The target is a DNA/RNA non-specific endonuclease from Bacillales, possibly a single domain of it, and the binder is a nanobody, numbered sequentially along its chain. All structures and binding effects described here are computed, and none is measured.

Target sequence: MSIQPKQGYTYTTDHYGRIVKVEASDLKYGEVKRNQYAQSNSGKPDRLSKDDGGHLIASIFKGSGDIDNLVPMNSQINRSGGKWYQLEQEWLAALRKDPPETVSVSIESIRYEGDSMRPTLFKIKYKIGDRRVKKVSIENKSGG

Starting nanobody: EVQLVESGGGLVQAGGSLRLSCVASGIDIDDYQLAWYRQPPGNERDWVATILPYGTDYADSVKGRFTVSRDNAKNTLYLQMNSLEPEDTATYYCWDFESDIWGQGTLVTVSS

Predicted complex (target, then binder):
């Protein structure tokens, strides 16, 4: 298991090189450039036809555009109105406040089946300002 | 246990207005992310609007016409729908992000 800091965020990988945990103790606001090649190639050959190359930490939060921050992610959960999208909108709203609220995020468990490079389940814990800690689970399928 | 109960649906003429309600129990809605979705007949469920402790967000198709709000004293989420179009015909659902609990839905029919 390996811990790799990137853009101030910490990524943990398993012995297959799969991302199993991401920690963003001080989530940032500000976009970095996307890497279309990395997005198109994330999780191959286990990527499904309806997957996006989904950012674990979105680019608007200064998440890396490199393969180490990308997983195959079902497009319904990732795009407008989906469960992953809704999670990111909550963080974005908090960071856009005047003054901004702090946001601490832990994608504390990314689950896989067998030796597949495609996640099946994401478990996320997060805290906004002084509010209570929130925990959510998102399945990597339509409806999440 | 979280429960969400929608009401206020009905038949309305195009250009009209309607306000939907979602009464919550088992959560304190001022501290939660809640949303309205709708399912047009024969179609998949579409996102409409989200209310957060820190703001609101809307699908492009309803911006400027729909307003989401809450009354914390009544533990109730509202969807004010103005300038209704036949394309707004759907069963409208209230949803709690954290528990992943849906209400039973309330039918809105917009006639031309």
């Amino acid at each position: 298991m390996s811990i790799q800091p990137k853009q101030g965020y910490t990524y943990t990988t398993d012995h297959y090189g799969r991302i199993v945990k991401v920690e963003a103790s001080d989530l940032k606001y500000g976009e970095v450039k996307r890497n279309q090649y990395a997005q198109s190639n994330s999780g191959k050959p286990d990527r499904l036809s309806k997957d996006d190359g989904g950012h674990l930490i979105a680019s608007i939060f200064k998440g890396s555009g490199d393969i180490d921050n990308l997983v195959p992610m079902n497009s319904q959960i990732n795009r407008s109105g989906g469960k992953w999208y809704q999670l990111e909108q909550e963080w974005l709203a908090a960071l856009r406040k005047d003054p901004p609220e702090t946001v601490s995020v832990s994608i504390e468990s990314i689950r896989y089946e067998g030796d597949s490079m495609r996640p099946t389940l994401f478990k996320i814990k997060y805290k906004i300002g002084d509010r209570r800690v929130k925990k959510v689970s998102i399945e990597n399928k339509s409806g999440g | 246990e979280v429960q969400l109960v929608e009401s206020g649906g009905g038949l309305v003429q195009a250009g009209g207005s309607l306000r939907l309600s979602c009464v919550a129990s088992g959560i304190d809605i001022d501290d939660y992310q809640l949303a309205w979705y709708r399912q047009p007949p024969g179609n998949e469920r579409d996102w409409v609007a989200t209310i957060l402790p820190y703001g609101t967000d809307y699908a492009d198709s309803v911006k400027g016409r729909f307003t989401v709000s809450r009354d914390n004293a009544k533990n109730t989420l509202y969807l004010q729908m103005n300038s209704l179009e036949p394309e707004d015909t759907a069963t409208y659902y209230c949803w709690d992000f954290e528990s992943d609990i849906w209400g039973q839905g309330t039918l809105v029919t917009v006639s031309s």

The starting design sits against a target helix spanning Lys83 to Ala94 and the nearby stretch from Arg131 to Val136. CDR1 meets Arg131, Arg132 and Lys134, CDR2 lies along the helix, and CDR3 reaches both segments. Framework residues cover the area around the target's Gly81. Each round edits the reference, meaning the best design so far.

## Round 1: position 53

What happens with valine in place of Pro53, a CDR2 residue resting against the target's Arg131?

Result: The edit is predicted to stabilize the complex greatly and enters the reference. Val53 keeps Arg131, packs against Glu90 and hydrogen-bonds to it through the backbone. Unlike proline, valine has a backbone NH to donate, which probably helps. The binder also gains links from Asp31 to Lys134, Leu52 to Gln89, and Tyr54 to Glu101.

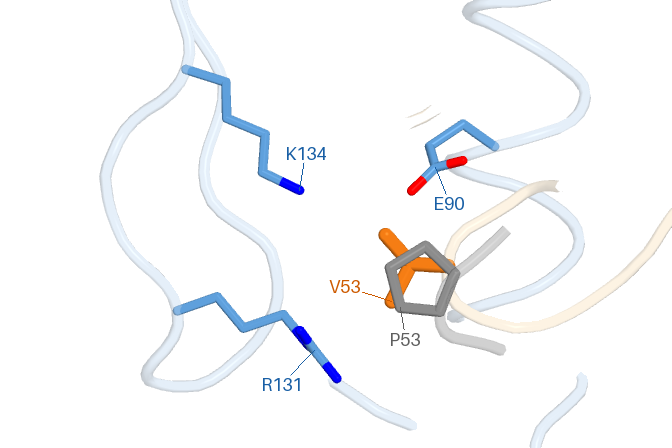
Valine in place of Pro53 near the target's Glu90, Arg131 and Lys134, with the old side chain gray, the new one orange and target residues blue. Each close-up shows one of several predicted models, with close polar atoms joined by dashes; some don't hold up in repeat predictions, and the text doesn't count them.

## Round 2: positions 54 and 98

The binder's Tyr54 lies against Ala93, Ala94, Lys97, Glu101 and Ile128, hydrogen-bonding to Glu101 and Arg131. Its Glu98, in CDR3, pairs with Arg132 and touches Lys134. What do arginine in place of Tyr54 and threonine in place of Glu98 do?

Result: Computed binding goes down sharply, and no reliable pose emerges. Both edits make the binder more positive opposite basic target residues, a plausible cause, though their effects cannot be separated.

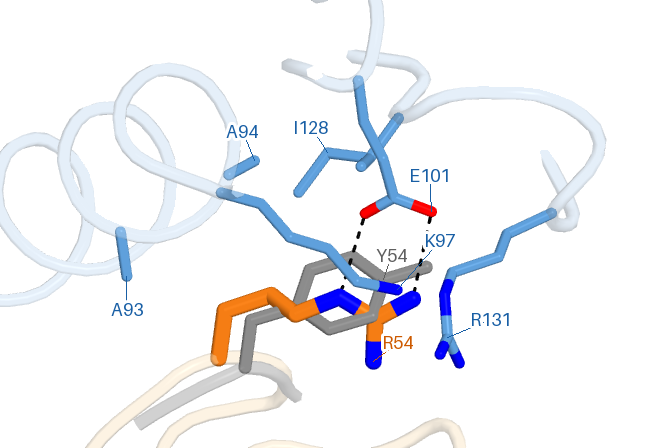
Arginine in place of Tyr54, with the target's Ala93, Ala94, Lys97, Glu101, Ile128 and Arg131.

## Round 3: position 57

Asp57, in CDR2, only grazes the target's Tyr85 and Gln89. How does glutamate in place of Asp57 fare?

Result: The variant is a far poorer predicted binder and cannot be placed with confidence. The charge is unchanged, and such light contacts do not explain the drop.

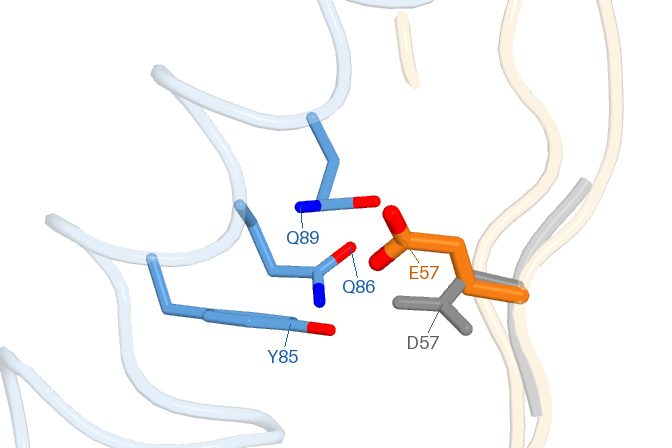
Glutamate in place of Asp57, overlaid near the target's Tyr85, Gln86 and Gln89.

## Round 4: position 54

What about isoleucine in place of Tyr54, whose ring and hydroxyl span the target from Ala93 to Glu101 and Arg131?

Result: Computed binding goes down. Ile54 still touches Ala93, Ala94 and Lys97, but loses Glu101, Ile128 and Arg131. The binder's Val53 also loses its bond to Glu90, and Glu98 leaves Lys134. A shorter, nonpolar side chain apparently serves only part of this site.

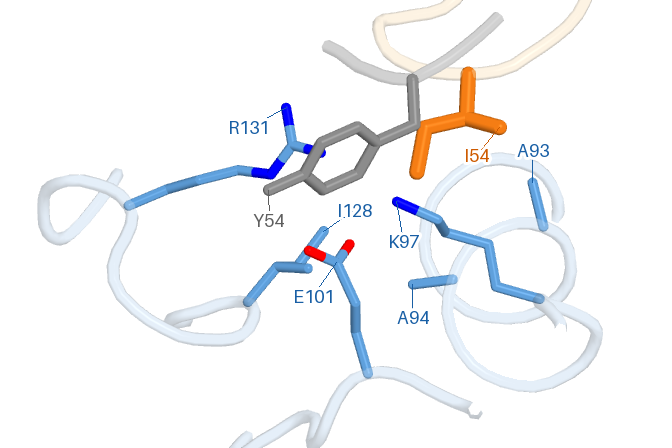
Isoleucine in place of Tyr54, with the target's Ala93, Ala94, Lys97, Glu101, Ile128 and Arg131.

## Round 5: positions 54 and 57

Tyr54 hydrogen-bonds to the target's Glu101 and Arg131, while Asp57 brushes Tyr85 and Gln89. What follows from phenylalanine in place of Tyr54 and serine in place of Asp57?

Result: The pair is predicted to destabilize the complex. Phe54 retains most of the packing but neither hydrogen bond, and Ser57 remains marginal. The missing hydroxyl is a likely cause, although the serine may contribute.

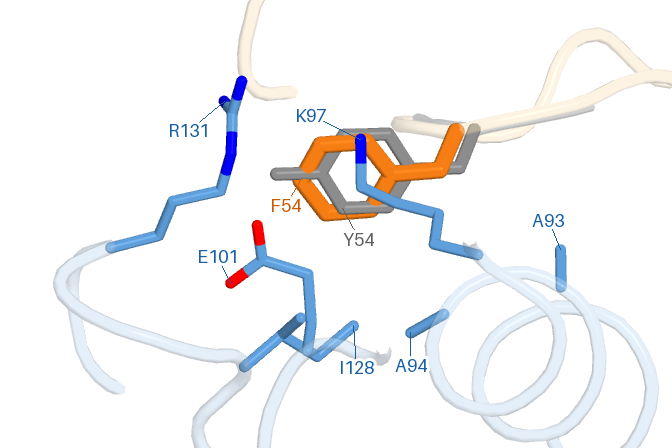
Phenylalanine in place of Tyr54, with the target's Ala93, Ala94, Lys97, Glu101, Ile128 and Arg131.

## Round 6: position 97

The binder's Phe97, in CDR3, presses against Lys83, Gln86, Leu87 and Val136. What does leucine in place of Phe97 do?

Result: This is a better predicted binder and becomes the reference. Leu97 keeps Lys83, Leu87 and Val136 while releasing Gln86. A smaller aliphatic group may fit this largely hydrophobic patch more comfortably than a rigid ring.

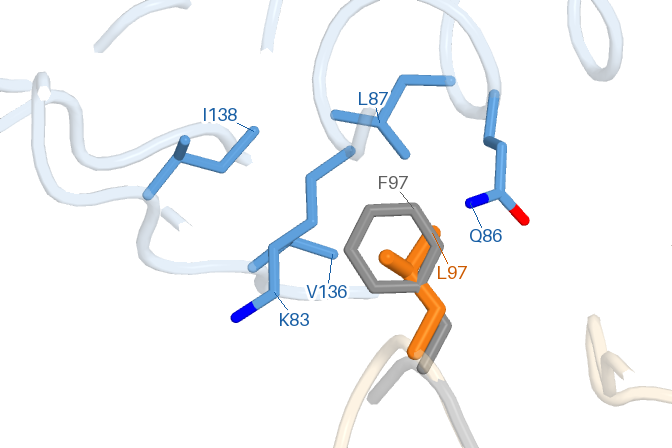
Leucine in place of Phe97, with the target's Lys83, Gln86, Leu87, Val136 and Ile138.

## Round 7: position 33

Gln33, in CDR1, lies against the target's Gln86 and hydrogen-bonds to its backbone. How does the complex respond to tyrosine in place of Gln33?

Result: Computed binding goes down. Tyr33 bonds to Gln86 and packs against it and Glu90, but its neighbors shift. The binder's Trp47 trades Ser80 for Gln86, Val53 stops packing on Glu90, and Tyr54 loses its bond to Arg131. The bulky ring may gain its contacts at CDR2's expense.

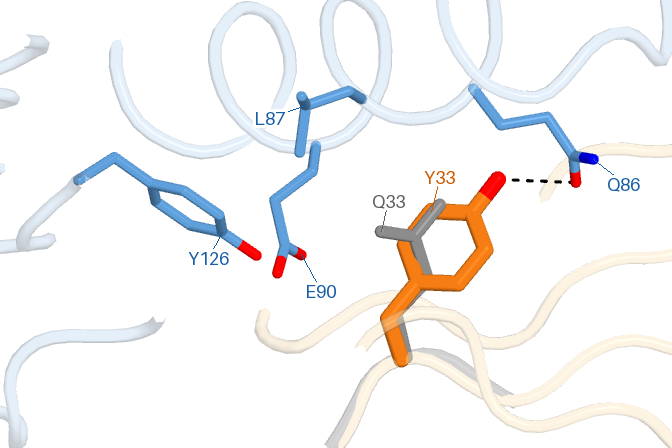
Tyrosine in place of Gln33, with the target's Gln86, Leu87, Glu90 and Tyr126.

## Round 8: positions 54 and 57

In this reference, Tyr54 covers the target's Ala93, Ala94 and Lys97 and bonds to Glu101 and Arg131, while Asp57 bonds to Tyr85. What happens with lysine in place of Tyr54 and methionine in place of Asp57?

Result: Together they are predicted to destabilize the complex severely. Lys54 hardly reaches Ala93, and Met57 settles against Gln86 and Gln89. Losing tyrosine's packing and hydrogen bonds probably matters, but neither edit is isolated.

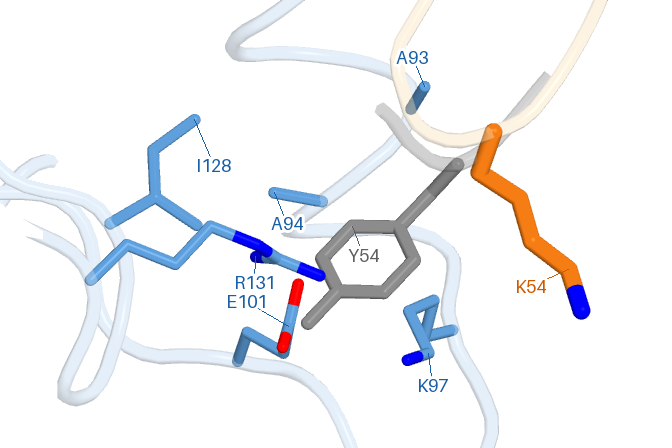
Lysine in place of Tyr54, with the target's Ala93, Ala94, Lys97, Glu101, Ile128 and Arg131.

## Round 9: position 29

Ile29, in CDR1, has no lasting contact with the target. What is the effect of valine in place of Ile29?

Result: Computed binding is essentially unchanged, so the reference stays. Val29 also remains clear of the target, which likely makes the lost carbon unimportant.

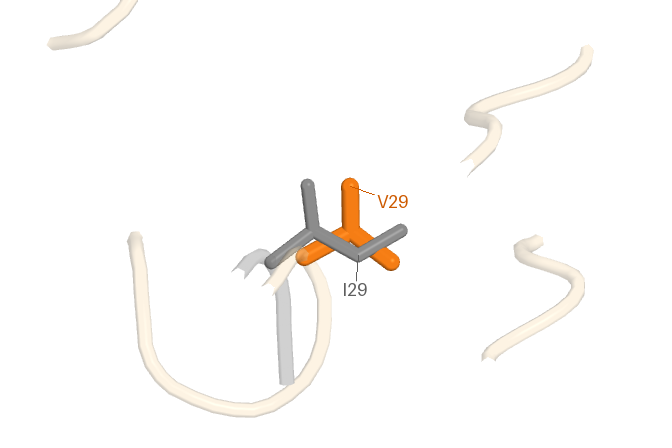
Valine in place of Ile29, with no target residue near enough to draw.

## Round 10: positions 33 and 52

The binder's Gln33 contacts Gln86, and its Leu52 rests on Gln89 and Glu90. What about lysine in place of Gln33 with glycine in place of Leu52?

Result: The variant is a much poorer predicted binder, with no dependable pose. Glycine removes packing and may loosen CDR2, while lysine brings charge into a close-packed area. Either could be responsible.

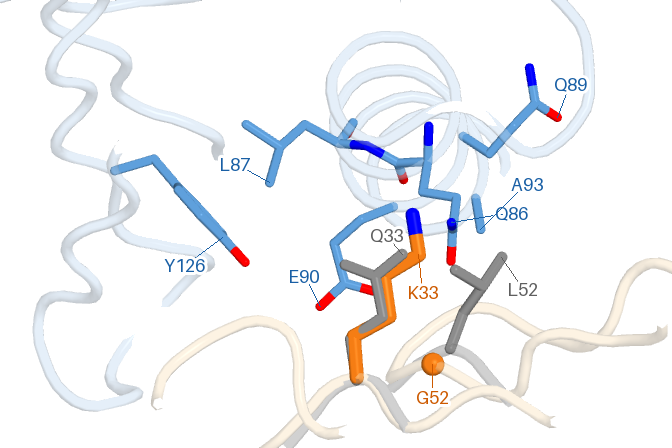
Lysine in place of Gln33 and glycine in place of Leu52, overlaid near the target's Gln86, Leu87, Gln89, Glu90, Ala93 and Tyr126.

## Round 11: position 32

Tyr32, in CDR1, packs against and hydrogen-bonds to the target's Arg132. What does methionine in place of Tyr32 do?

Result: Computed binding holds about level, and tyrosine stays. Met32 gives up Arg132 and only skims Lys134. The old contact seems dispensable, perhaps because the binder's acidic residues also engage that arginine.

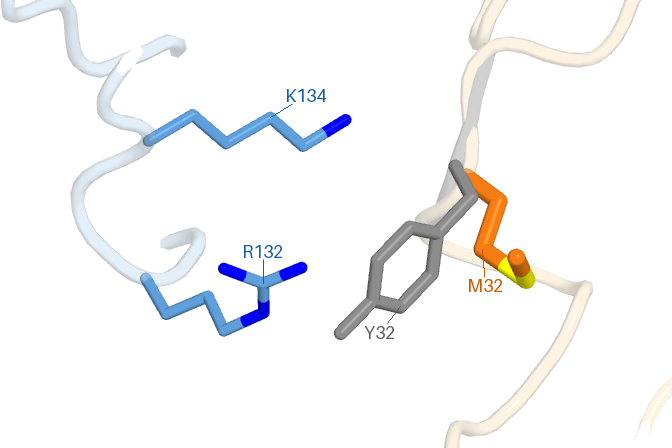
Methionine in place of Tyr32, with the target's Arg132 and Lys134.

## Round 12: position 98

Glu98 forms a salt bridge with the target's Arg132, touches Lys134 and bonds to the backbone of Lys135. How does aspartate in place of Glu98 fare?

Result: Computed binding goes down steeply. Asp98 holds no consistent contact, and the binder's Tyr54 loses its bond to Glu101. Negative charge alone appears insufficient without glutamate's reach.

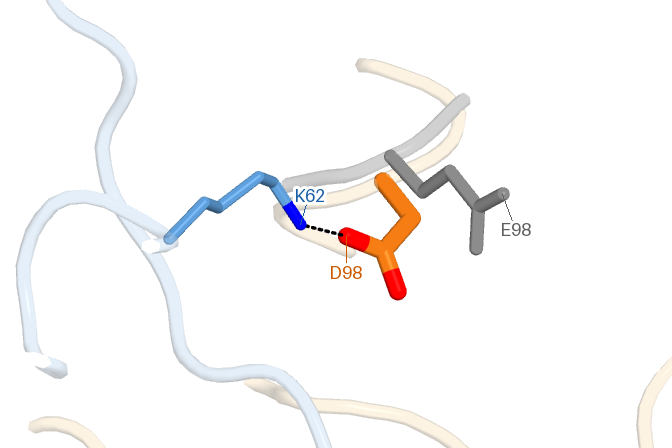
Aspartate in place of Glu98, with the two binders overlaid near the target's Lys62.

## Round 13: positions 31 and 100

The binder's Asp31 forms salt bridges with Arg131, Arg132 and Lys134, and its Asp100 pairs with Lys83. What follows from serine in place of Asp31 and glutamate in place of Asp100?

Result: A large destabilization of the complex is predicted. Ser31 retains only a backbone bond to Lys134, and Glu100 merely brushes Ser137. The binder's Tyr37 also loses its bond to Gln86, and Val53 leaves Glu90. The lost salt bridges probably matter, though each edit's share is unknown.

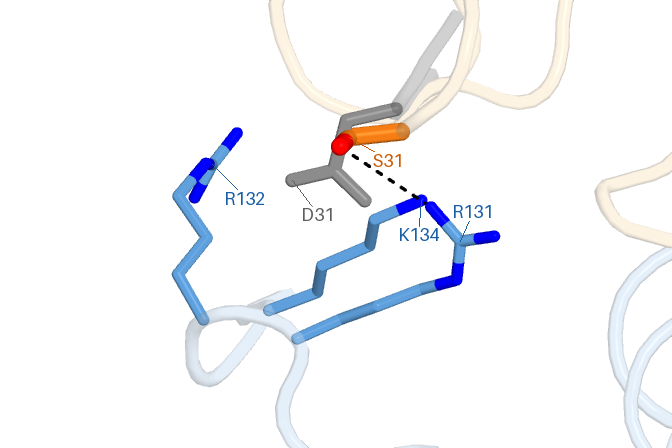
Serine in place of Asp31, with the target's Arg131, Arg132 and Lys134.

## Round 14: position 97

The binder's Leu97 nestles against Lys83, Leu87 and Val136. What happens with alanine in place of Leu97?

Result: This is a far poorer predicted binder. Ala97 scarcely touches Val136, and the binder's Asp57 loses its bond to Tyr85. The patch seems to need filling, with leucine a better size than either alanine or phenylalanine.

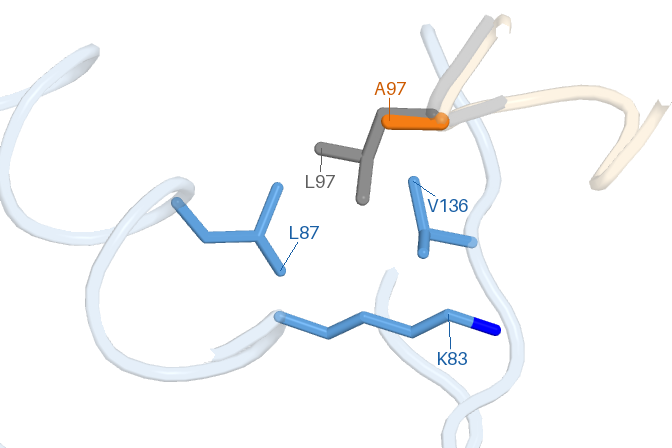
Alanine in place of Leu97, with the target's Lys83, Leu87 and Val136.

## Round 15: positions 33 and 53

Gln33 contacts the target's Gln86, while Val53 packs against Glu90 and Arg131. What do isoleucine in place of Gln33 and isoleucine in place of Val53 do?

Result: Computed binding goes up, and both edits join the reference. Ile33 packs against Glu90, and Ile53 keeps valine's contacts, including the backbone bond. The binder's Tyr37 and Asp57 lose their bonds to Gln86 and Tyr85, respectively. Snugger packing around Glu90 may outweigh those losses, but neither edit can be credited alone.

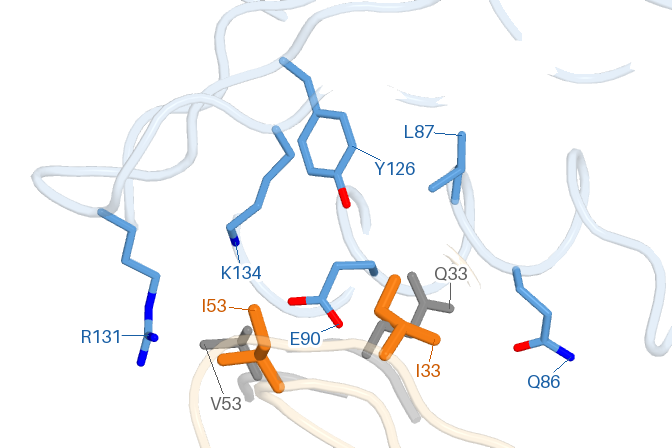
Isoleucine in place of both Gln33 and Val53, with the target's Gln86, Leu87, Glu90, Tyr126, Arg131 and Lys134.

## What this target wants

The best design carries Ile33, Ile53 and Leu97. It is a far better predicted binder than the start, with a confidently modelled interface.

Final nanobody: EVQLVESGGGLVQAGGSLRLSCVASGIDIDDYILAWYRQPPGNERDWVATILIYGTDYADSVKGRFTVSRDNAKNTLYLQMNSLEPEDTATYYCWDLESDIWGQGTLVTVSS

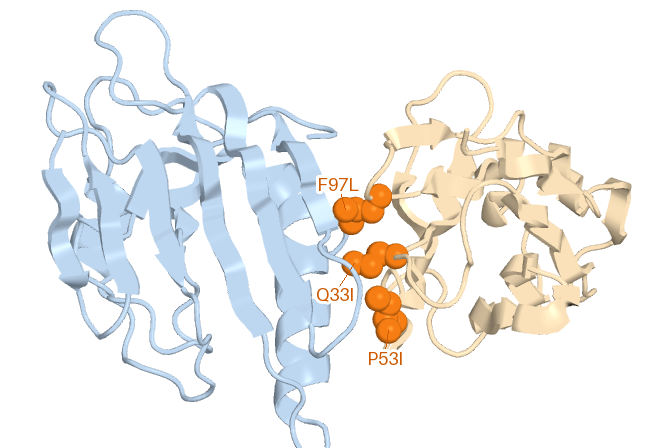
The final complex, with the target pale blue, the binder pale orange and side chains that differ from the start as orange spheres.

The predictions favor acidic binder residues facing the target's basic ones: Asp31 at Arg131, Arg132 and Lys134, Glu98 at Arg132, and Asp100 at Lys83. Length matters at 98, while 31 and 100 are tested only together.

Along the helix, they favor medium-sized aliphatic side chains: leucine at binder position 97 against Leu87 and Val136, and isoleucines at 33 and 53 around Glu90, with a free backbone NH at 53. At 54 they prefer tyrosine, which both packs and hydrogen-bonds to Glu101 and Arg131. Binder positions 29 and 32 tolerate the edits tried.

The predictions argue against proline at 53, tyrosine at 33, glutamate at 57, alanine at 97 and aspartate at 98. Positive charges at 33 or 54 and glycine at 52 also look unpromising, although these appear only in combined edits.